Mutating a minibinder against an amidase

The target was an amidase with this sequence: MKYQSIAVLAATIALAAAAPPQTAAPQPGASVTIANFAYAPATLTIAAGTTVRFRNDDSDAHTVTADDGMFDSGGLDAHGTYQHTFDQPGTYRYVCAIHPWMKGTIVVTPR

The starting binder, a 79-residue minibinder, had this sequence: SEEEREEVRRMIEEVVDEVREIVEEKLSPRGQRIVMAKIEEIKEDLREALPKFSRRMRRAILRSFKKALKGLIEQYANQ

Predicted structure:
């Protein structure tokens, strides 16, 4: 179906595809999916104390590796998951250590 | 080295050139503009990152990059 390529808008609308209403931690709504060599949502905003679940839906291995070293999933194989709880407000940038163009951000607001 | 950075640039451009042919074959003019703009953004990230890796790892990373681009092209081909 041609409309499933709404993903064209997803480069700009990665935000919309990523943005169901954010729920308070530790709720199921705090999640990042890794697919097609990208994190979705590319930027996720959460309240301090939220646990974020990352899931690799690609067949290729990826990582969730913080620029500042605060968290690192190690290698996530297909279907692998990783969780991290963000207690401190701040902006946390991360990358895939294997695929350096893959970038994500977690914005943590005060409770 | 300057020689390593130039080799990296050539390796990236080889992949991009191959992918450009596919873009031109498969996508509408709008899809071509969108996908090529994204490719240009990623090229800079790769240019900065690849010199940190061995030649073997650079090849592996670029293989993954080509795979990612083919997936992106497929998304836009359904537009």
């Amino acid at each position: 179906m041609k409309y499933q390529s709404i993903a064209v808008l997803a480069a700009t609308i990665a935000l919309a595809a990523a943005a169901p209403p954010q729920t308070a931690a530790p709720q199921p709504g705090a999640s990042v999916t890794i697919a097609n060599f990208a994190y979705a949502p590319a930027t996720l905003t959460i309240a301090a104390g939220t646990t974020v679940r990352f899931r690799n839906d690609d067949s290729d291995a990826h990582t969730v590796t913080a620029d500042d070293g605060m968290f690192d999933s190690g290698g996530l194989d297909a279907h692998g998951t990783y969780q991290h709880t963000f207690d401190q407000p701040g902006t946390y940038r991360y990358v895939c250590a294997i695929h350096p163009w893959m970038k994500g951000t977690i914005v943590v607001t005060p409770r | 080295s300057e020689e390593e950075r130039e080799e990296v640039r050539r390796m990236i451009e080889e992949v991009v050139d191959e992918v450009r042919e596919i873009v031109e074959e498969k996508l509408s003019p709008r899809g071509q503009r969108i996908v090529m703009a994204k490719i240009e953004e990623i090229k800079e990230d790769l240019r900065e990152a690849l010199p940190k890796f061995s030649r073997r790892m650079r090849r592996a990373i670029l293989r993954s990059f080509k795979k990612a681009l083919k997936g992106l092209i497929e998304q836009y081909a359904n537009q």

All structures and binding effects described here were computed rather than measured.

The first mutant carried K67N in helix 3 of the binder, and its predicted affinity decreased relative to the starting design. A long, positive side chain became a shorter, neutral one. Neither design could be placed reliably on the target, so no contact explained the loss.

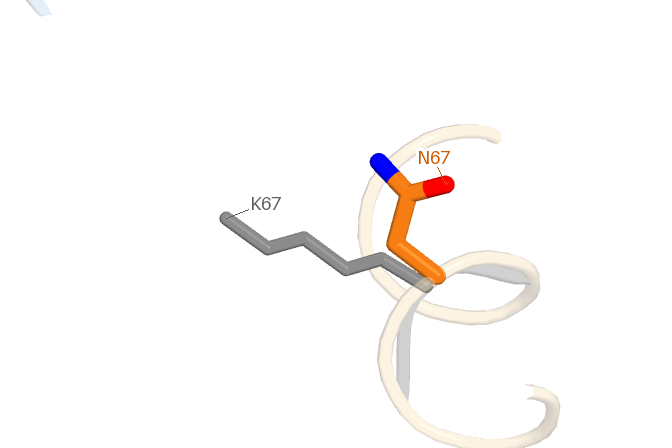
K67N, with the old binder laid onto the new pose, the old side chain gray and the new one orange; target residues, blue in close-ups, are too distant to appear here. In every panel, a dashed line is a polar contact in that particular model; the description keeps to bonds found in a majority of the models.

Following F65Y, also in helix 3, the binder was predicted to bind less tightly than the starting design. The mutation added a hydroxyl to an aromatic ring, but the binding mode remained uncertain, as did the cause. The starting design stayed the running best.

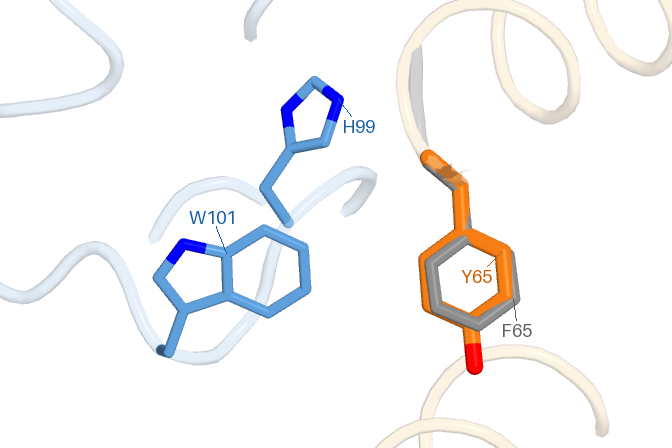
F65Y, with the old binder laid onto the new pose, beside target H99 and W101.

The I61V mutant was judged an improved binder in the predictions and became the running best. With this helix 3 side chain one carbon smaller, the binder took up a well-defined position, V61 just grazing target I98, P100 and W101. Such light contact suggested that valine helped by making room, more than by gripping the target.

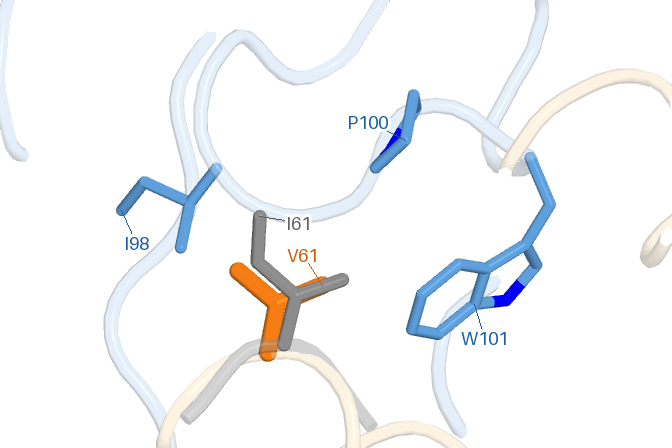
I61V beside target I98, P100 and W101.

With E44A and S64D together, predicted affinity increased greatly, and both were carried forward. Position 44, in helix 2, had no lasting contact with the target before or after. In helix 3, S64 had rested against target F37 and hydrogen-bonded to target H99; D64 did both and also packed against H99. A carboxylate can be a strong partner for histidine, which may have outweighed the nearby negative charge of target D60, although this mutant did not separate the two mutations.

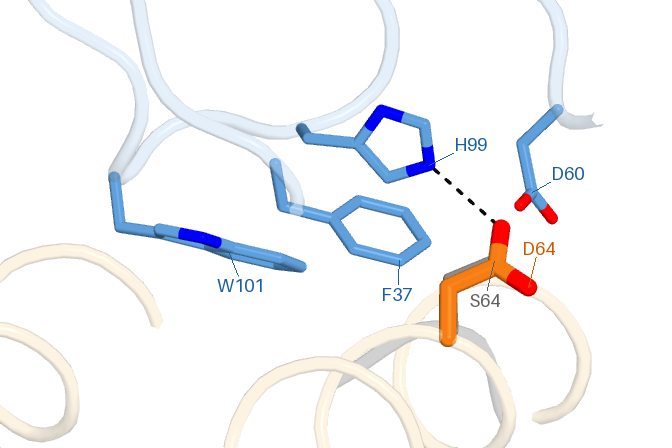
S64D among target F37, D60, H99 and W101.

Following D45E, D64S and Q79D, the binder was expected to bind far less tightly than the running best. E45 preserved the contact with target W101 and the salt bridge to target K103, and added packing against K103. Terminal position 79 stayed out of the interface. S64 kept its hydrogen bond to target H99 but no longer packed against it, and binder A68 lost contact with W101. The return to serine was the likeliest cause, though not an isolated one.

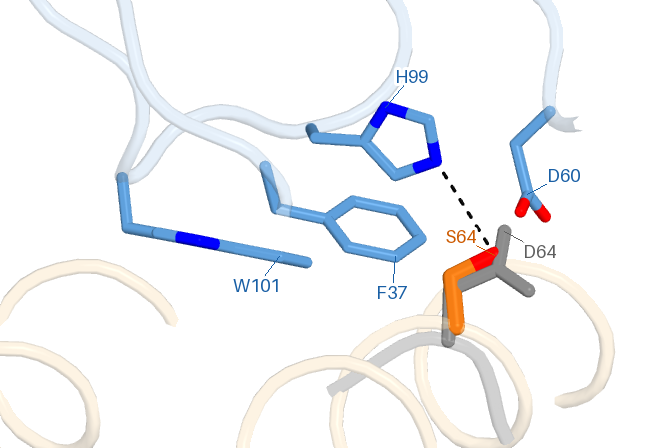
D64S among target F37, D60, H99 and W101.

For A49V in helix 2, the computed verdict was an impaired binder. Both side chains lay against target P100, but over in helix 3, binder K67 lost a hydrogen bond to target S59 and its packing against target D60. The bulkier valine may have shifted the way the binder sat.

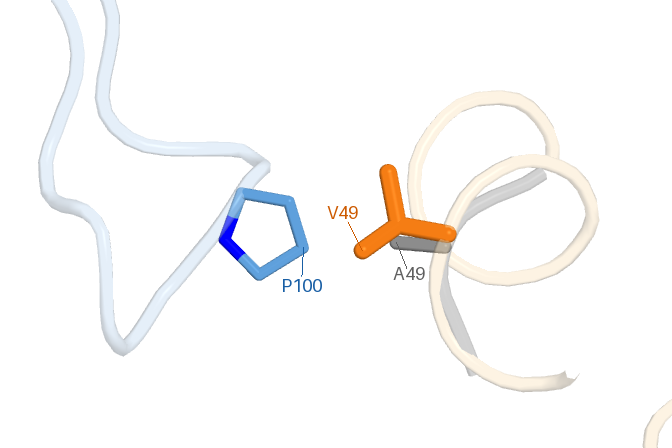
A49V beside target P100.

The D64T mutant showed a large decrease in predicted affinity. Like serine, threonine touched target F37 and hydrogen-bonded to target H99 without packing against it. This single mutation showed that D64 itself mattered, and suggested that a neutral hydroxyl was a poor substitute for a carboxylate beside this histidine.

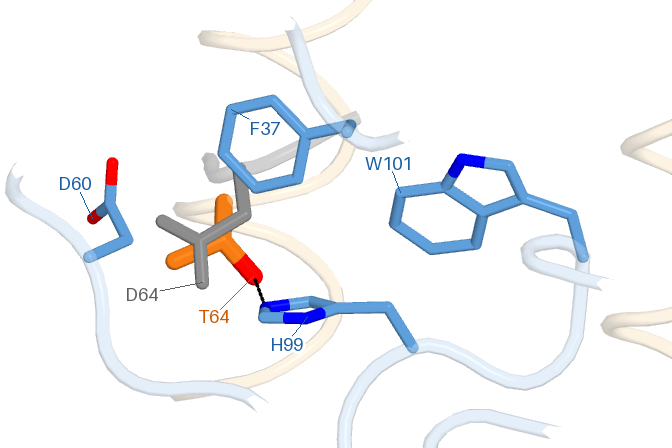
D64T among target F37, D60, H99 and W101.

Following A60H, A68K and L69I, all in helix 3, the binder was predicted to bind more tightly, and it became the running best. K68 retained alanine's contacts with target F37 and W101 and also reached target N36, packing against it and forming hydrogen bonds that involved the backbone of each residue. Binder H60 only brushed target I98, position 69 stayed clear of the target, and binder L46 lost its contact with target P100. The lysine offered the most plausible explanation, but the gain belonged to the three mutations together.

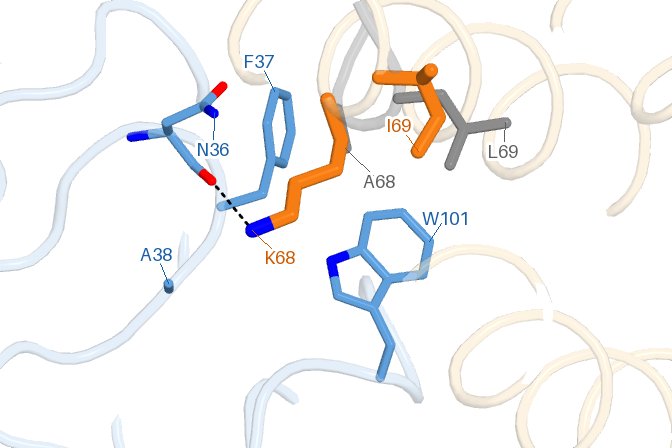
A68K and L69I with target N36, F37, A38 and W101.

The mutant combining I42L and L72S was modelled as a severely impaired binder. I42, in helix 2, had lain against target W101, while L72, in helix 3, had skimmed target N36. Afterwards no dependable binding mode was found. Altered branching beside the tryptophan, or the loss of a helix-favoring leucine, could have been responsible.

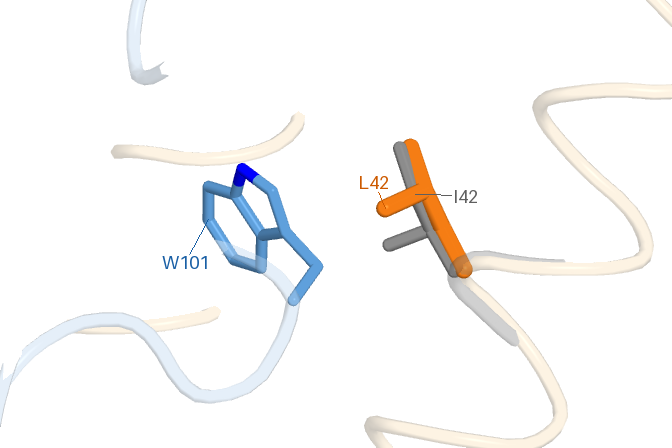
I42L beside target W101, with the mutant laid onto the earlier design's pose.

With H60E, D64S and K68A, predicted affinity fell far below that of the running best. E60 gave up the light touch on target I98, S64 again lost the packing against target H99, and A68 held only target F37, without N36 or W101. Weakening positions 64 and 68 at once probably accounted for much of the drop.

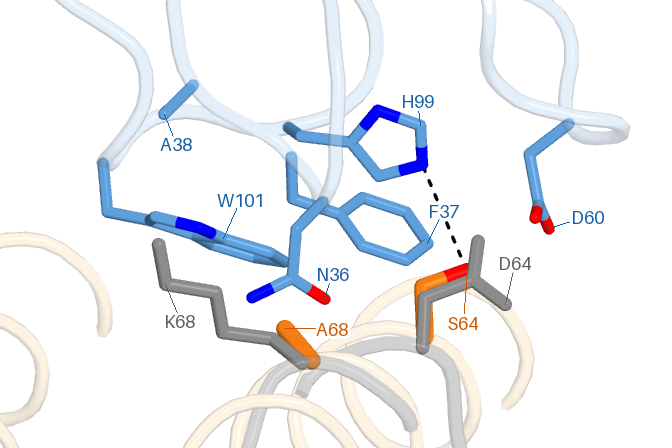
D64S and K68A with target N36, F37, A38, D60, H99 and W101.

Following F53Y, V61I and K68A, the binder was expected to bind less tightly. In a binder loop, Y53 replaced faint contacts with target A97 and I98 with a hydrogen bond to the A97 backbone, and I61 settled against target P100. A68, however, again lacked the contacts with target N36 and W101. The new interactions apparently did not compensate, and isoleucine had already fared worse than valine at position 61.

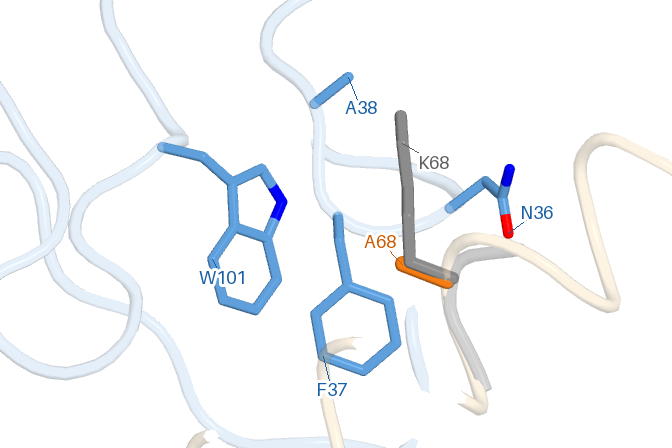
K68A with target N36, F37, A38 and W101.

For L46Y with M57V, the predicted verdict was a greatly weakened binder. L46, in helix 2, had packed against target W101, and M57, in helix 3, had made marginal contact with target I98. The mutant could not be positioned with confidence. Tyrosine may have been too large for the space beside W101, or the β-branched valine may have unsettled its helix.

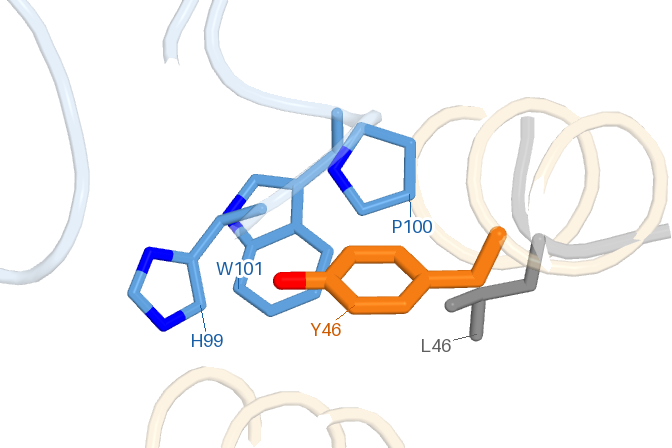
L46Y near target H99, P100 and W101, with the mutant laid onto the earlier design's pose.

The mutant carrying D45S and D64E had sharply decreased predicted affinity, and its placement on the target became uncertain. Serine could not supply the salt bridge that D45 had made with target K103. Glutamate kept the charge at position 64 but extended it by one carbon, perhaps spoiling the fit with target F37 and H99. Either mutation could have dominated.

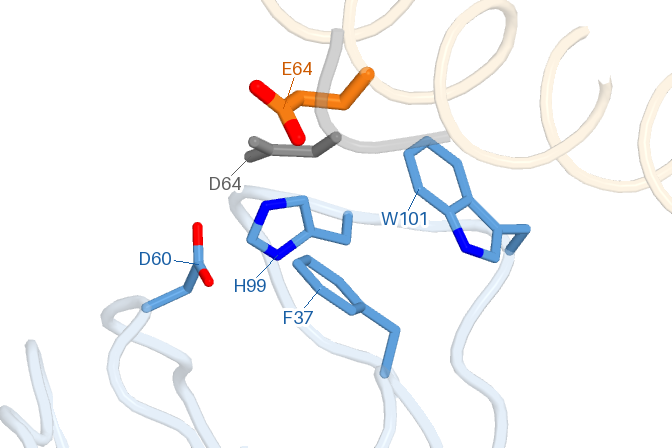
D64E among target F37, D60, H99 and W101.

Following A49E and H60M, the binder was computed to bind less tightly. E49 still lay against target P100, and M60 grazed target I98 much as histidine had, so the contacts did not explain the result. One possibility was the cost of holding a charge against the nonpolar proline ring.

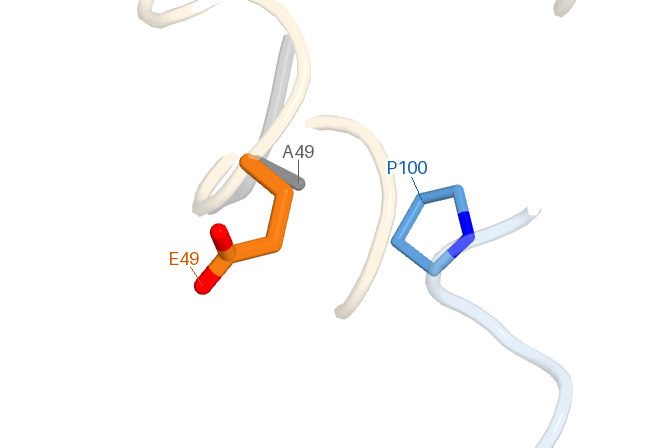
A49E beside target P100.

The mutant with F65L and K68V was predicted to be a much poorer binder. F65 had packed against target W101, which L65 scarcely reached. V68 kept target F37 and W101 but lost every interaction with target N36. Binder L46 gained contact with target P100, and binder V61 packed more closely on W101, but these gains apparently could not offset the losses.

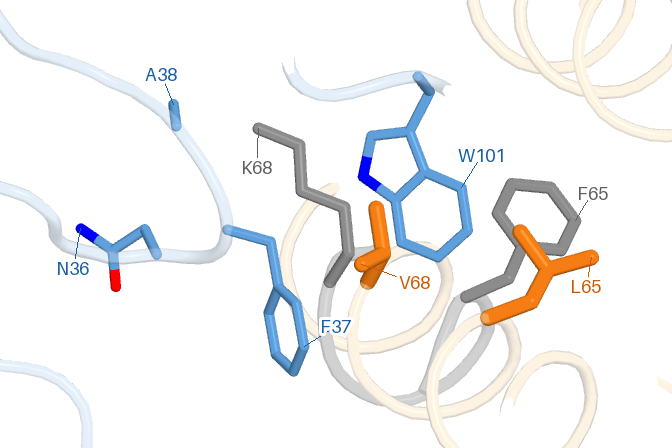
K68V and F65L with target N36, F37, A38 and W101.

With F65V, K68F and L72S, predicted affinity decreased steeply. V65 still met target W101, and F68 lay against target F37 and W101, but neither F68 nor S72 held on to target N36. Nonpolar bulk at position 68 seemed no replacement for hydrogen bonds, although the other two mutations may also have weakened helix 3.

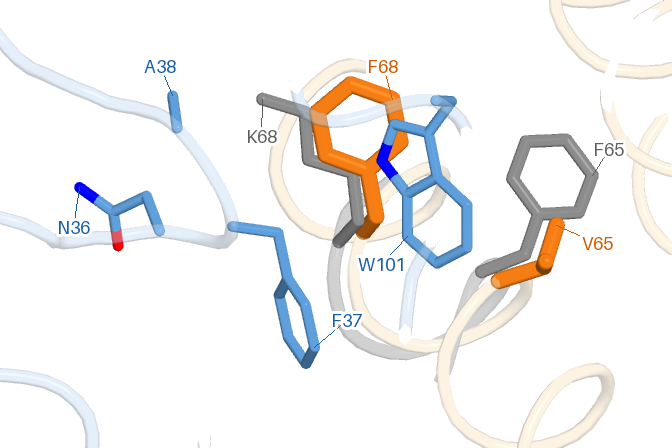
K68F and F65V with target N36, F37, A38 and W101.

Following D64Y, F65L and K68I, the binder was expected to bind far less tightly, and no reliable complex emerged. The mutations removed the carboxylate beside target H99, the aromatic ring against target W101 and the lysine that reached target N36. Their separate costs could not be told apart.

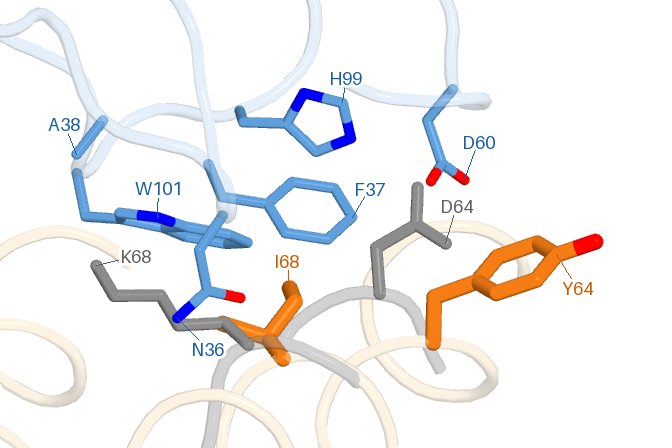
K68I and D64Y with target N36, F37, A38, D60, H99 and W101, the mutant laid onto the earlier design's pose.

The best design overall was therefore the eighth mutant, which had accumulated E44A, A60H, I61V, S64D, A68K and L69I. It had a confidently modelled interface and was predicted to bind far better than the starting design.

Its sequence was: SEEEREEVRRMIEEVVDEVREIVEEKLSPRGQRIVMAKIEEIKADLREALPKFSRRMRRHVLRDFKKKIKGLIEQYANQ

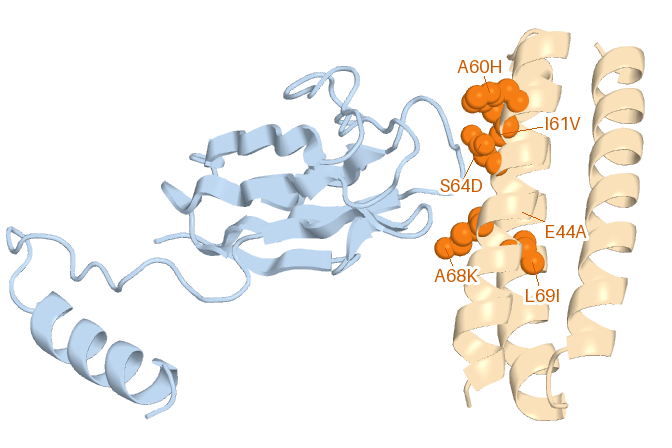
The whole final complex, with the target pale blue, the binder pale orange and the side chains that differ from the start as orange spheres.

The predictions favored a binder that gathered nonpolar side chains from helices 2 and 3 around target W101: isoleucine at 42, leucine at 46 and phenylalanine at 65. Near target P100 they favored small residues, with alanine at 49 and valine rather than isoleucine at 61. Polar contacts completed the interface. Binder D64 hydrogen-bonded to target H99 and binder K68 to target N36, both also resting on target F37, while binder D45 and K67 formed salt bridges with target K103 and D60, respectively.

On the same predictions, the clearest things to avoid were threonine in place of the aspartate at binder position 64 and valine in place of the alanine at 49. Other replacements of D64, removal of K68 or of the charge at 45, and reshaping of the side chains around target W101 were also disfavored, though that evidence came mostly from mutants with several changes at once.